# Reading a Binder Interface: A Helical Minibinder on a Kre9/Knh1-like Domain

## The starting design and how it sits

The target is a yeast cell wall synthesis Kre9/Knh1-like N-terminal domain-containing protein from Mycosphaerellaceae; the sequence shown may be one domain of it.

Target sequence: MQLQLLLLGTLSLVSAYTKPQANPTWNALRLPDLTHPVTKGKPFTVTWDGTPKKVDGVTVSLVLCRGNSNTCKVDDKALVEKVPASQKSWTWNVPCDLKPGTAKTDSGYGMLVIVDGTGEFQYSTQFSVLDNAEGCKKKAMEYRA

The binder is a 70-residue minibinder.

Starting binder sequence: DKEKIEKLLEKMEKAMERGDAEKAKKYLEEMKEIFAGISSDVSEEDLLHSGMMVNEAKNLFEMYMRRRRQ

Backbone model:
């Protein structure tokens, strides 16, 4: 189900972030980047710069784009929604089911920071996801089925 | 137009690898011009990918300039 216009008798049950449509007017998403990969099963602090323009009361959502920048697929669900833009950071608990991948390849990743409401966004550089078989094996053993 | 932006990003990256900041900036500005003039009839996905690549180029150039010691 796609929300194409005003909510005129339709239910929007799944989409929690605004579809990205324009560049934001603020500074870049700083981390992760090409030289700072994330690791499965470990926390990573995502950071973006403060903005040169007004962001009071503005929230953002963080969304992965899977694949290289020219062809990646934007995830249907955000990693986090409605973070105050002025917060400038958010700690991502990188899930163990995230597929490892190499920046600048079909297995790489990018991240969008998207202004809720307007869809203005910034995009990271490509970044890698490092495997962590040992740490993720330990986490699986801690979960009780 | 997406293909042109993609090629310019590659050229910009190579210029930065060889230390040619002037050409890298020129390629970045060319990408911005192409994106600003993108036809409204391109697909939403191509528009998004093009914007993402221009944003990526801006971020890479800022990282490069911050790390330079001149």
């Amino acid at each position: 189900m796609q929300l194409q216009l005003l909510l005129l008798g339709t239910l929007s049950l799944v989409s929690a972030y605004t579809k990205p449509q324009a560049n934001p007017t603020w500074n870049a998403l700083r981390l992760p980047d090409l030289t700072h990969p994330v690791t499965k099963g470990k926390p990573f602090t995502v950071t973006w710069d403060g903005t040169p323009k007004k962001v009071d009361g503005v929230t953002v959502s963080l969304v992965l784009c899977r694949g290289n920048s020219n062809t990646c697929k934007v995830d249907d669900k955000a990693l986090v929604e409605k973070v105050p833009a002025s917060q400038k950071s958010w700690t991502w608990n990188v899930p163990c089911d995230l597929k490892p991948g190499t920046a600048k390849t079909d297995s790489g990743y990018g991240m969008l920071v998207i202004v809720d409401g307007t869809g203005e966004f910034q995009y990271s550089t490509q970044f890698s996801v490092l495997d962590n078989a040992e740490g993720c094996k330990k986490k699986a053993m801690e979960y009780r089925a | 137009d997406k293909e042109k932006i993609e090629k310019l990003l590659e050229k910009m990256e190579k210029a930065m690898e060889r230390g040619d900041a002037e050409k890298a900036k020129k390629y970045l500005e060319e990408m911005k011009e192409i994106f600003a003039g993108i036809s409204s009839d391109v697909s939403e996905e191509d528009l998004l990918h093009s914007g993402m690549m221009v944003n990526e180029a801006k971020n890479l150039f800022e990282m490069y300039m911050r790390r330079r010691r001149q």

Structures here are computed, and every verdict on binding comes from scoring those predicted interfaces, not from an experiment.

The binder's helix 3 supplies most of the contacts. Its L48 and M52 pack on a greasy patch of the target that includes F121, with M52 also reaching C65, C72, L112 and Y123. Around this patch lie polar and charged contacts. Binder E13, E44, E45 and E62 form salt bridges with target K104, K19, K73 and R30. Binder K2, E6 and H49 hydrogen-bond around target N70, while N55, E56 and N59 do so around S69 and Q122 to Q126.

Each variant below is compared with the parent, the best design so far. A variant becomes the new parent only if it is predicted to be better.

## K2E, M53H, R66K

Q: In the parent, K2 on helix 1 hydrogen-bonds to the backbone of target N70, M53 on helix 3 packs on S69 and N70, and R66 has no steady contact. Is this variant expected to keep, gain or lose binding?

A: It is likely to lose binding, and by a large margin, so the parent stays. The model no longer places the binder reliably, so no new contacts can be read. One possible factor is that K2E reverses a charge beside N70, but the three replacements are not separated.

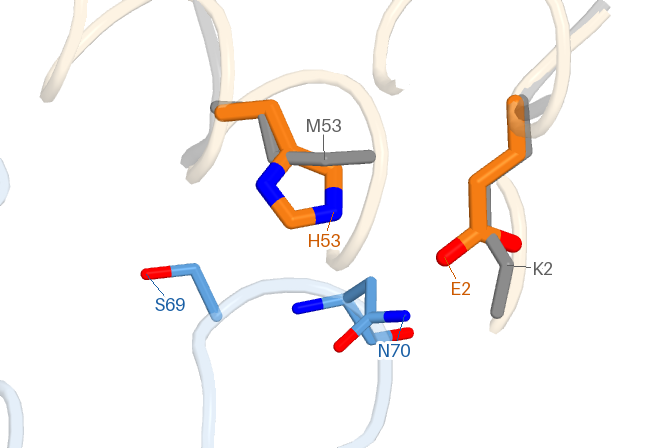
K2E and M53H near target S69 and N70, with old side chains gray, new ones orange and target residues blue, the variant laid onto the earlier design's pose. Here and below, any dashes link polar atoms that lie close in one sampled model; only those that persist from model to model count as bonds in the text.

## E44Q, E45D, E56R

Q: E44 and E45 form salt bridges with target K19 and K73. E56 hydrogen-bonds to S69 and the backbone of Q126, and packs on Y123 and T125. How does the variant compare with the parent in predicted affinity?

A: It falls far short of the parent, which is kept. The predicted pose is too uncertain to show what the new residues touch. E44Q gives up a charge facing a lysine and E56R reverses one, which probably suits this basic surface poorly.

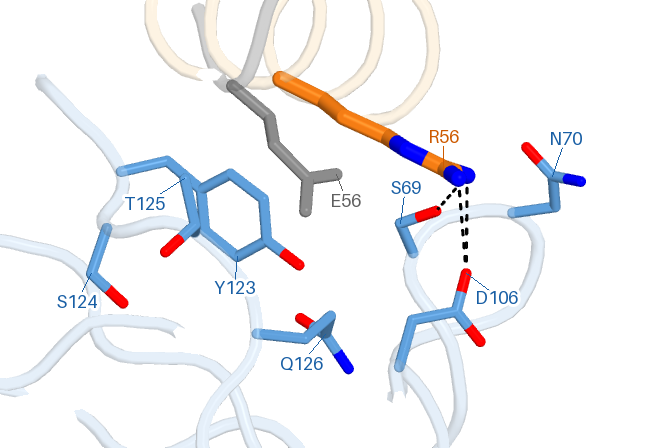
E56R, with target residues including S69, Y123, T125 and Q126.

## H49N, G51N, E62K

Q: H49 bonds to the backbone of target N70 and C72 and packs on N70 and T71. G51 only grazes F121, and E62 pairs with R30. Is predicted binding better after these replacements, or not?

A: Not; it is worse, and the parent is unchanged. N49 keeps similar contacts, and N51 now packs on F121. K62, however, has no steady contact. A lysine facing R30 puts like charges together, a likely contributor to the loss.

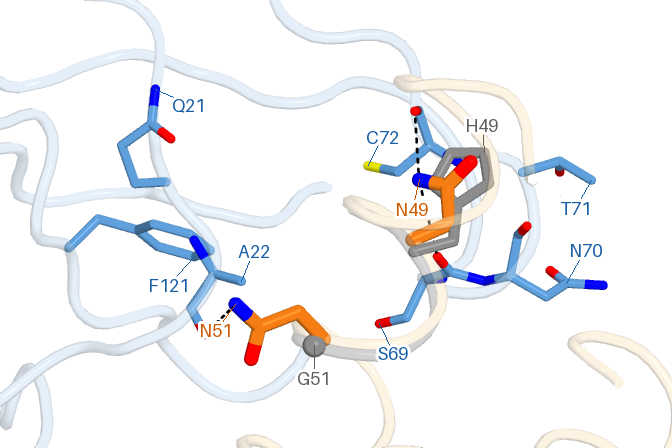
H49N and G51N, with target residues including N70, T71, C72 and F121.

## K25R, G51Q, N55Q

Q: K25 on helix 2 touches nothing steadily, G51 grazes target F121, and N55 hydrogen-bonds to Q122. Is this variant predicted to improve on the parent?

A: Yes, an improvement, and it becomes the new parent. R25 still touches nothing. Q51 packs on F121, while Q55 packs on P24 and Y123 and bonds to the backbone of Y123. The longer glutamines may simply cover more of the target, though their shares can't be separated.

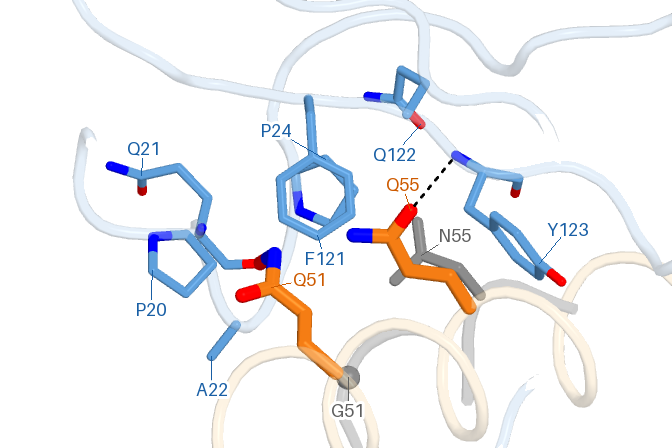
G51Q and N55Q, with target residues including P24, F121, Q122 and Y123.

## E6K, E13P, E56R

Q: E6 bonds to and packs on target N70, and E13 pairs with K104. E56, which also pairs with K104 in this parent, keeps its contacts with S69, Y123, T125 and Q126. Should we expect binding to be kept, gained or lost?

A: A large loss is expected, and the parent stays. The binder has no dependable modelled position. Two acids facing K104 are gone, and proline fits poorly within a helix; either could contribute.

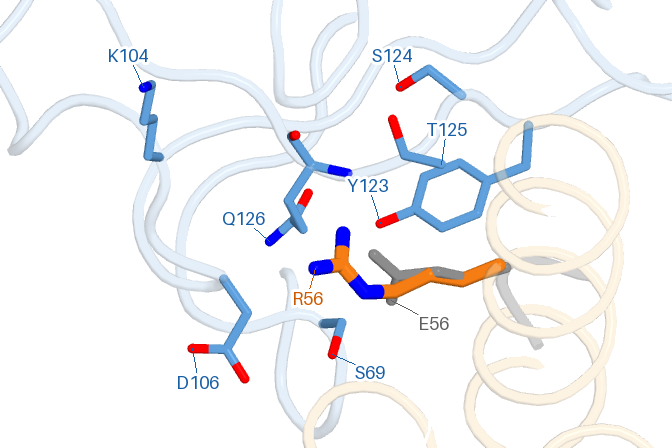
E56R, with target residues including S69, K104, Y123 and Q126.

## M52F

Q: M52 sits mid-helix 3, packing on target C65, C72, F121 and Y123. How does this single replacement compare with the parent in predicted affinity?

A: It matches the parent closely, so M52 is retained. F52 holds the same four contacts and adds V74 and L112. Both side chains are large and hydrophobic, which may be why the swap is tolerated; the extra contacts bring no clear predicted gain.

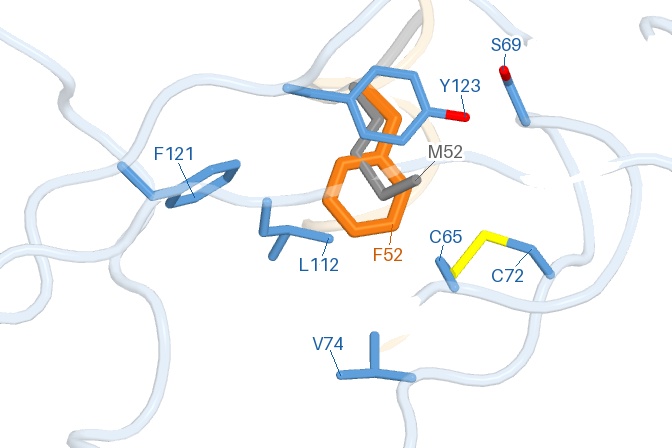
M52F, with target residues including C65, C72, V74, L112 and F121.

## E56Q, N59R, E62L

Q: E56 pairs with target K104 and bonds to S69 and the backbone of Q126. N59 bonds to the backbone of Y123 and S124, and E62 pairs with R30. Is predicted binding better afterwards, or not?

A: It is worse, and the parent holds. Q56 keeps Y123, T125 and Q126 but loses S69 and K104. R59 shifts to the backbone of L29 and R30 and packs on T125, and L62 finds no steady contact. Binder E13 also loses K104. Losing acids opposite basic residues is a plausible cause.

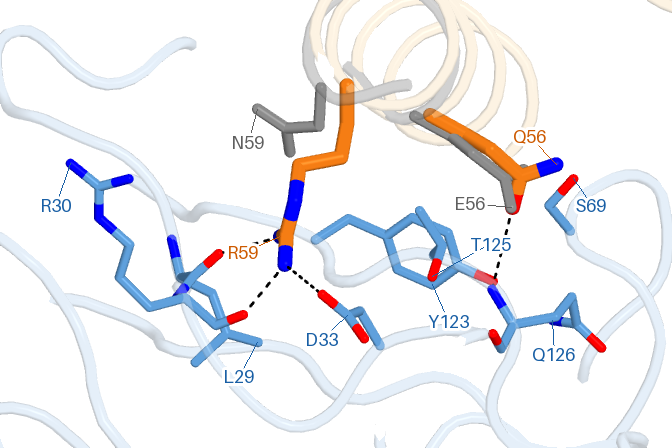
E56Q and N59R, with target residues including L29, R30, S69 and Y123.

## N59L

Q: N59 bonds to the backbone of target Y123 and S124 and packs on S124. With respect to the target, is this single replacement predicted to be an improvement?

A: Yes, and L59 enters the new parent. It gives up those hydrogen bonds and packs on A28, S124 and T125 instead. Hydrophobic packing seems to repay the lost polar contacts here, and because nothing else changed, the predicted gain belongs to this replacement.

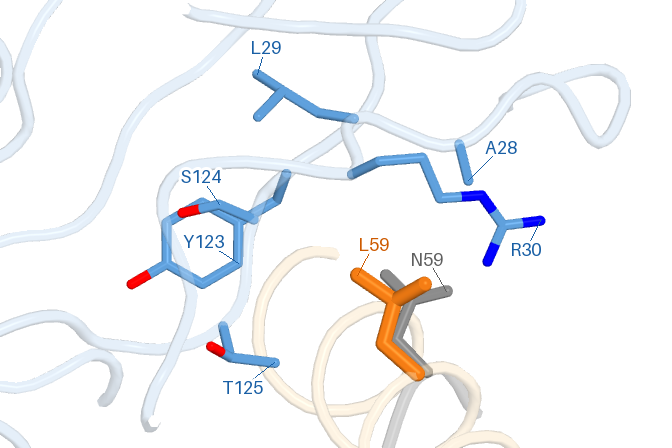
N59L, with target residues including A28, Y123, S124 and T125.

## E13I, K58E, E62Y

Q: E13 pairs with target K104 and E62 with R30, while K58 has no steady contact. Is the variant expected to keep, gain or lose binding?

A: It is likely to lose binding, so the parent remains. I13 and Y62 only graze the residues their predecessors paired with, and E58 touches nothing. E56 also loses its salt bridge with K104. Uncharged side chains cannot replace those ion pairs, which probably matters.

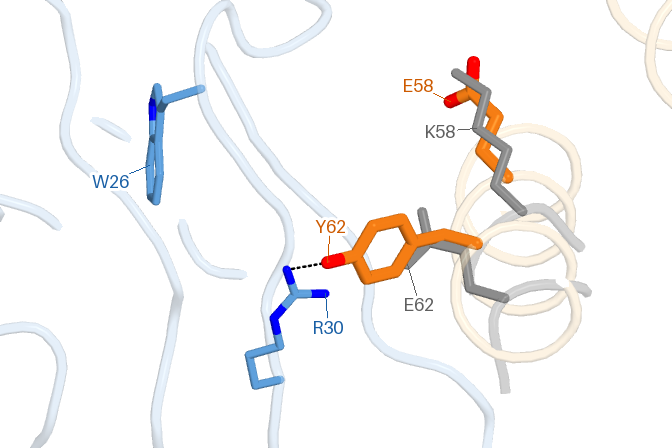
K58E and E62Y, with target W26 and R30.

## E44P, H49K, L59F

Q: E44 pairs with target K19, H49 bonds to the backbone of N70 and C72, and L59 packs on A28, S124 and T125. How does the variant compare with the parent in predicted affinity?

A: It falls well short, and the parent is kept. P44 makes no steady contact. K49 still packs on N70, T71 and C72 but bonds only to the backbone of C72. F59 packs on L34 and T125. The E45 pairing with K73 also disappears. Proline's poor fit in helices may contribute, but the edits came together.

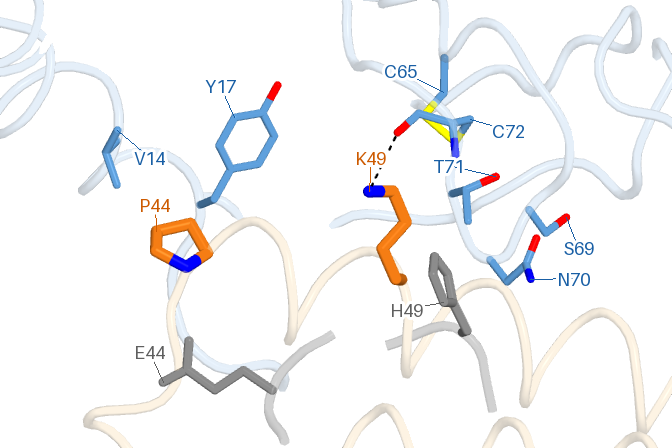
E44P and H49K, with target residues including N70, T71 and C72.

## E45R, L59H, M63N

Q: E45 pairs with target K73, L59 packs on A28, S124 and T125, and M63 grazes D33, T35 and T125. Is predicted binding better after this, or not?

A: No, it is worse, and the parent stands. R45 bonds to the backbone of T71 rather than pairing with K73. H59 keeps only T125, and N63 just grazes D33. Less hydrophobic packing and a lost ion pair are both reasonable suspects.

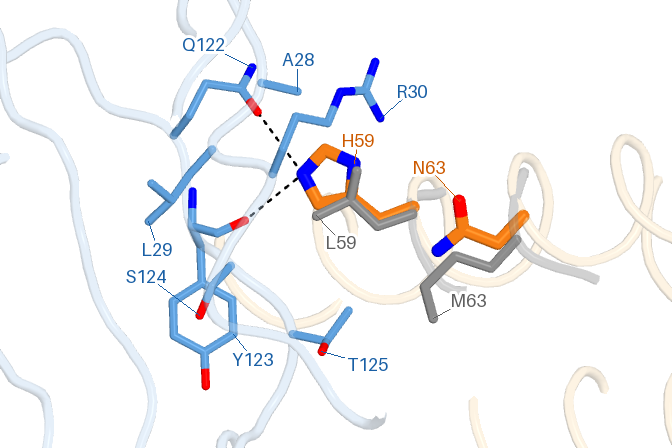
L59H and M63N, with target residues including A28, S124 and T125.

## A21D, M52F, K58E

Q: A21 on helix 2 and K58 on helix 3 have no steady contact; M52 packs on target C65, S69, C72, F121 and Y123. Is this variant predicted to improve on the parent?

A: Yes, an improvement, and all three replacements carry forward. F52 gives up S69 and gains V74 and L112. D21 and E58 touch nothing, while L47 and Q51 now pack on A22. The contacts don't settle the cause: M52F alone was roughly neutral in an earlier parent, and A21D and K58E were never tested alone.

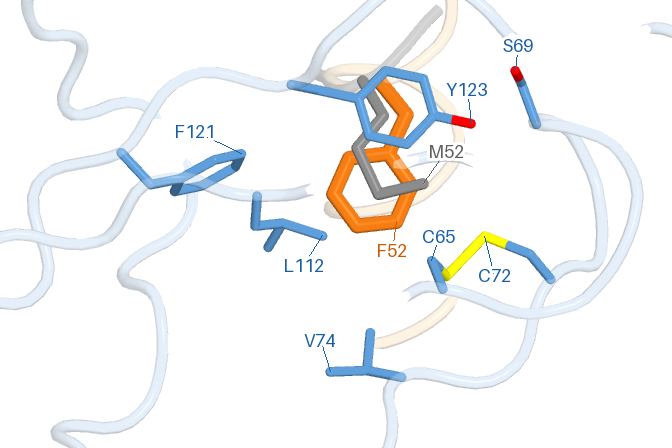
M52F, with target residues including C65, C72, V74, L112 and F121.

## L48I, F52A, E56Q

Q: L48 packs on target A22 and F121. F52 packs on C65, C72, V74, L112, F121 and Y123, and E56 bonds to S69 and pairs with K104. Would you expect binding to be kept, gained or lost?

A: Lost, by a large margin, leaving the parent in place. I48 packs on P20, V74, L112 and F121, but A52 reaches only S69 and Y123. Q56 loses S69 and K104. The small alanine probably leaves much of the greasy patch uncovered, though the other edits may add to the loss.

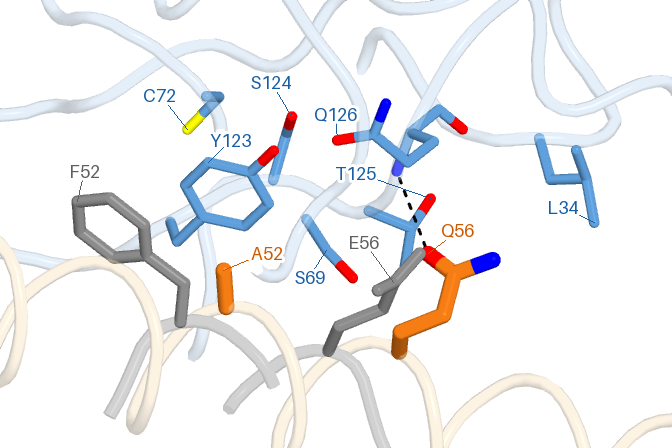
F52A and E56Q, with target residues including S69, C72, Y123 and Q126.

## L48R

Q: L48 packs on target A22 and F121. How does this single replacement compare with the parent in predicted affinity?

A: It falls far short, so L48 stays. No trustworthy placement emerges. Arginine's charge is likely costly against a hydrophobic patch, and here no other edit shares the blame.

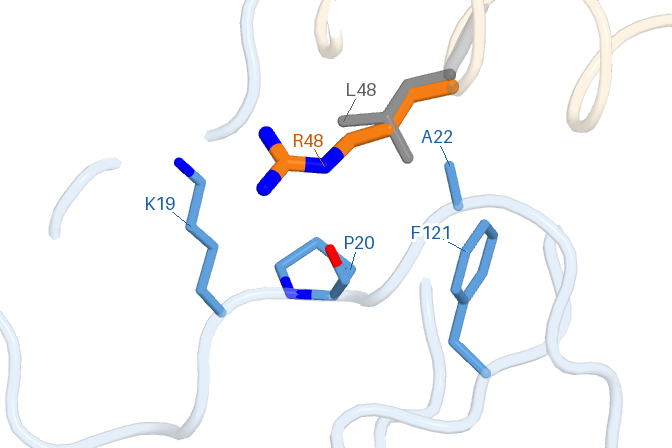
L48R, with target K19, P20, A22 and F121, the variant laid onto the earlier design's pose.

## F52R

Q: F52 packs on target C65, C72, V74, L112, F121 and Y123. Is predicted binding better with arginine there, or not?

A: Not; it is much worse, and the parent keeps F52. The modelled complex loses its defined arrangement. A charged side chain probably cannot replace phenylalanine among these largely hydrophobic neighbors.

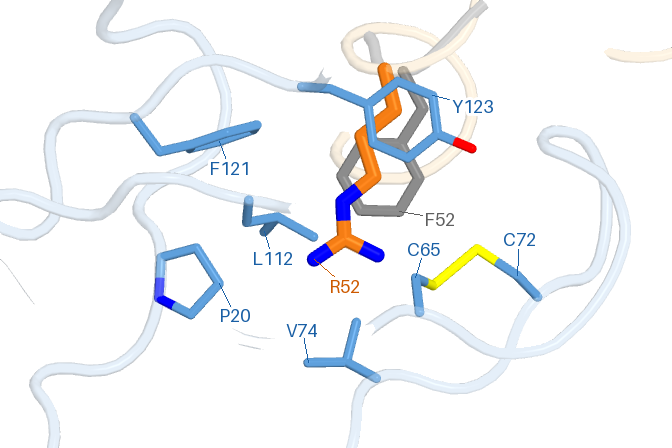
F52R, with target residues including C65, V74, L112 and F121, the variant laid onto the earlier design's pose.

## L9V, L47W, E56M

Q: L9 on helix 1 grazes target K104, L47 packs on A22, and E56 pairs with K104 while bonding to S69 and the backbone of Q126. Is this variant predicted to be an improvement?

A: No, a large step backward, and the parent is unchanged. The new contacts cannot be read from so uncertain a model. Methionine cannot supply the charge E56 offers K104, but L47W or L9V could equally be involved.

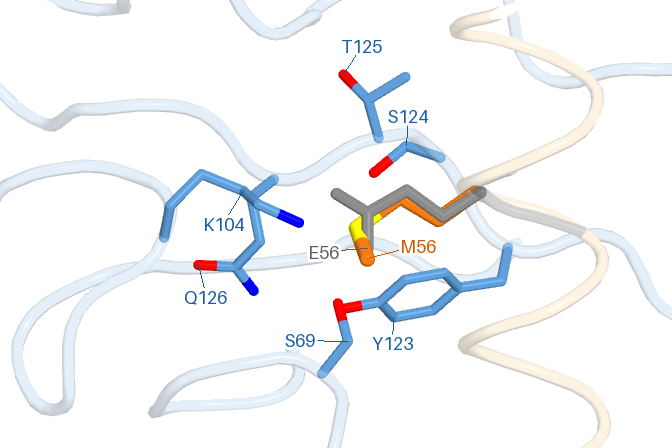
E56M, with target residues including S69, K104, Y123 and Q126, the variant laid onto the earlier design's pose.

## Q55W

Q: Q55 bonds to target Q122 and the backbone of Y123, and packs on both residues. Is this single replacement expected to keep, gain or lose binding?

A: It is likely to lose binding heavily, and Q55 is retained. W55 packs on P24, F121 and Q122, but both hydrogen bonds are gone. Tryptophan's bulk and its loss of glutamine's polar group may explain the drop.

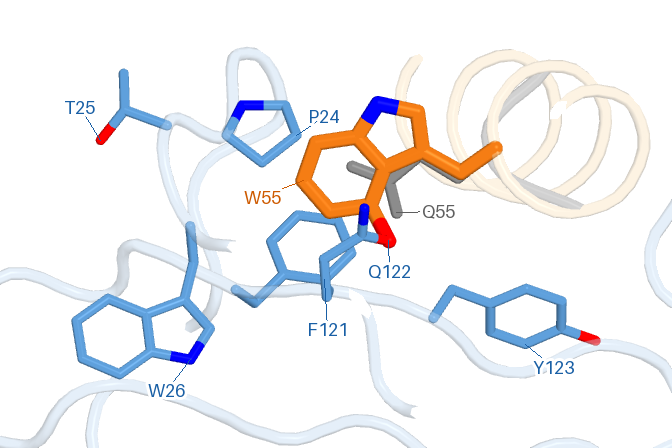
Q55W, with target residues including P24, F121, Q122 and Y123.

## The design that remains

The overall best is the parent that came out of A21D, M52F, K58E. Relative to the start it carries A21D, K25R, G51Q, M52F, N55Q, K58E and N59L, and it is predicted to bind far better.

Final binder sequence: DKEKIEKLLEKMEKAMERGDDEKARKYLEEMKEIFAGISSDVSEEDLLHSQFMVQEAELLFEMYMRRRRQ

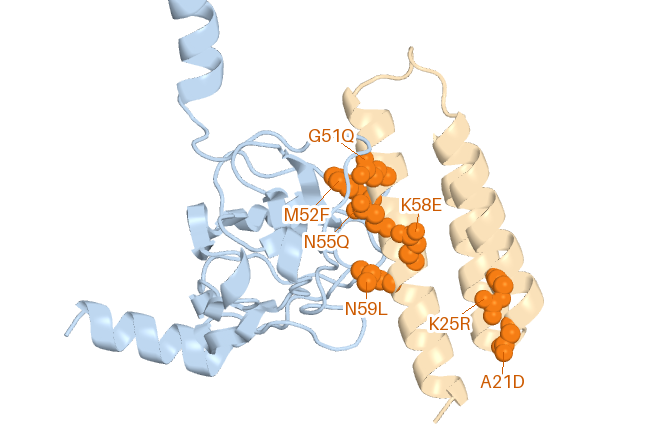
The whole final complex, with the target pale blue, the binder pale orange and side chains that differ from the start shown as orange spheres.

## What this target wants from a binder

The predictions favor a helix that presents hydrophobic side chains at 48 and 52 to the target patch around F121, C65 and L112. At 52, methionine and phenylalanine score alike when swapped alone, while arginine fails badly at either position. Position 59 favors leucine: it beats asparagine in a clean comparison, and the variants carrying arginine, phenylalanine or histidine there all do worse, though alongside other edits.

Position 55 favors glutamine, whose polar contacts with Q122 and Y123 are lost with tryptophan. Glutamine at 51 adds packing in the final model, but its own effect was never isolated.

Around this core, the target's K19, K73, K104 and R30 favor acids at binder positions 44, 45, 13, 56 and 62. Every variant that altered any of these acids is predicted to be worse, but always in combination, so this is a consistent pattern and not proof for any one position. The advice is to keep those acids, avoid charge in the greasy center, avoid proline within the helices, and test replacements singly when the cause matters.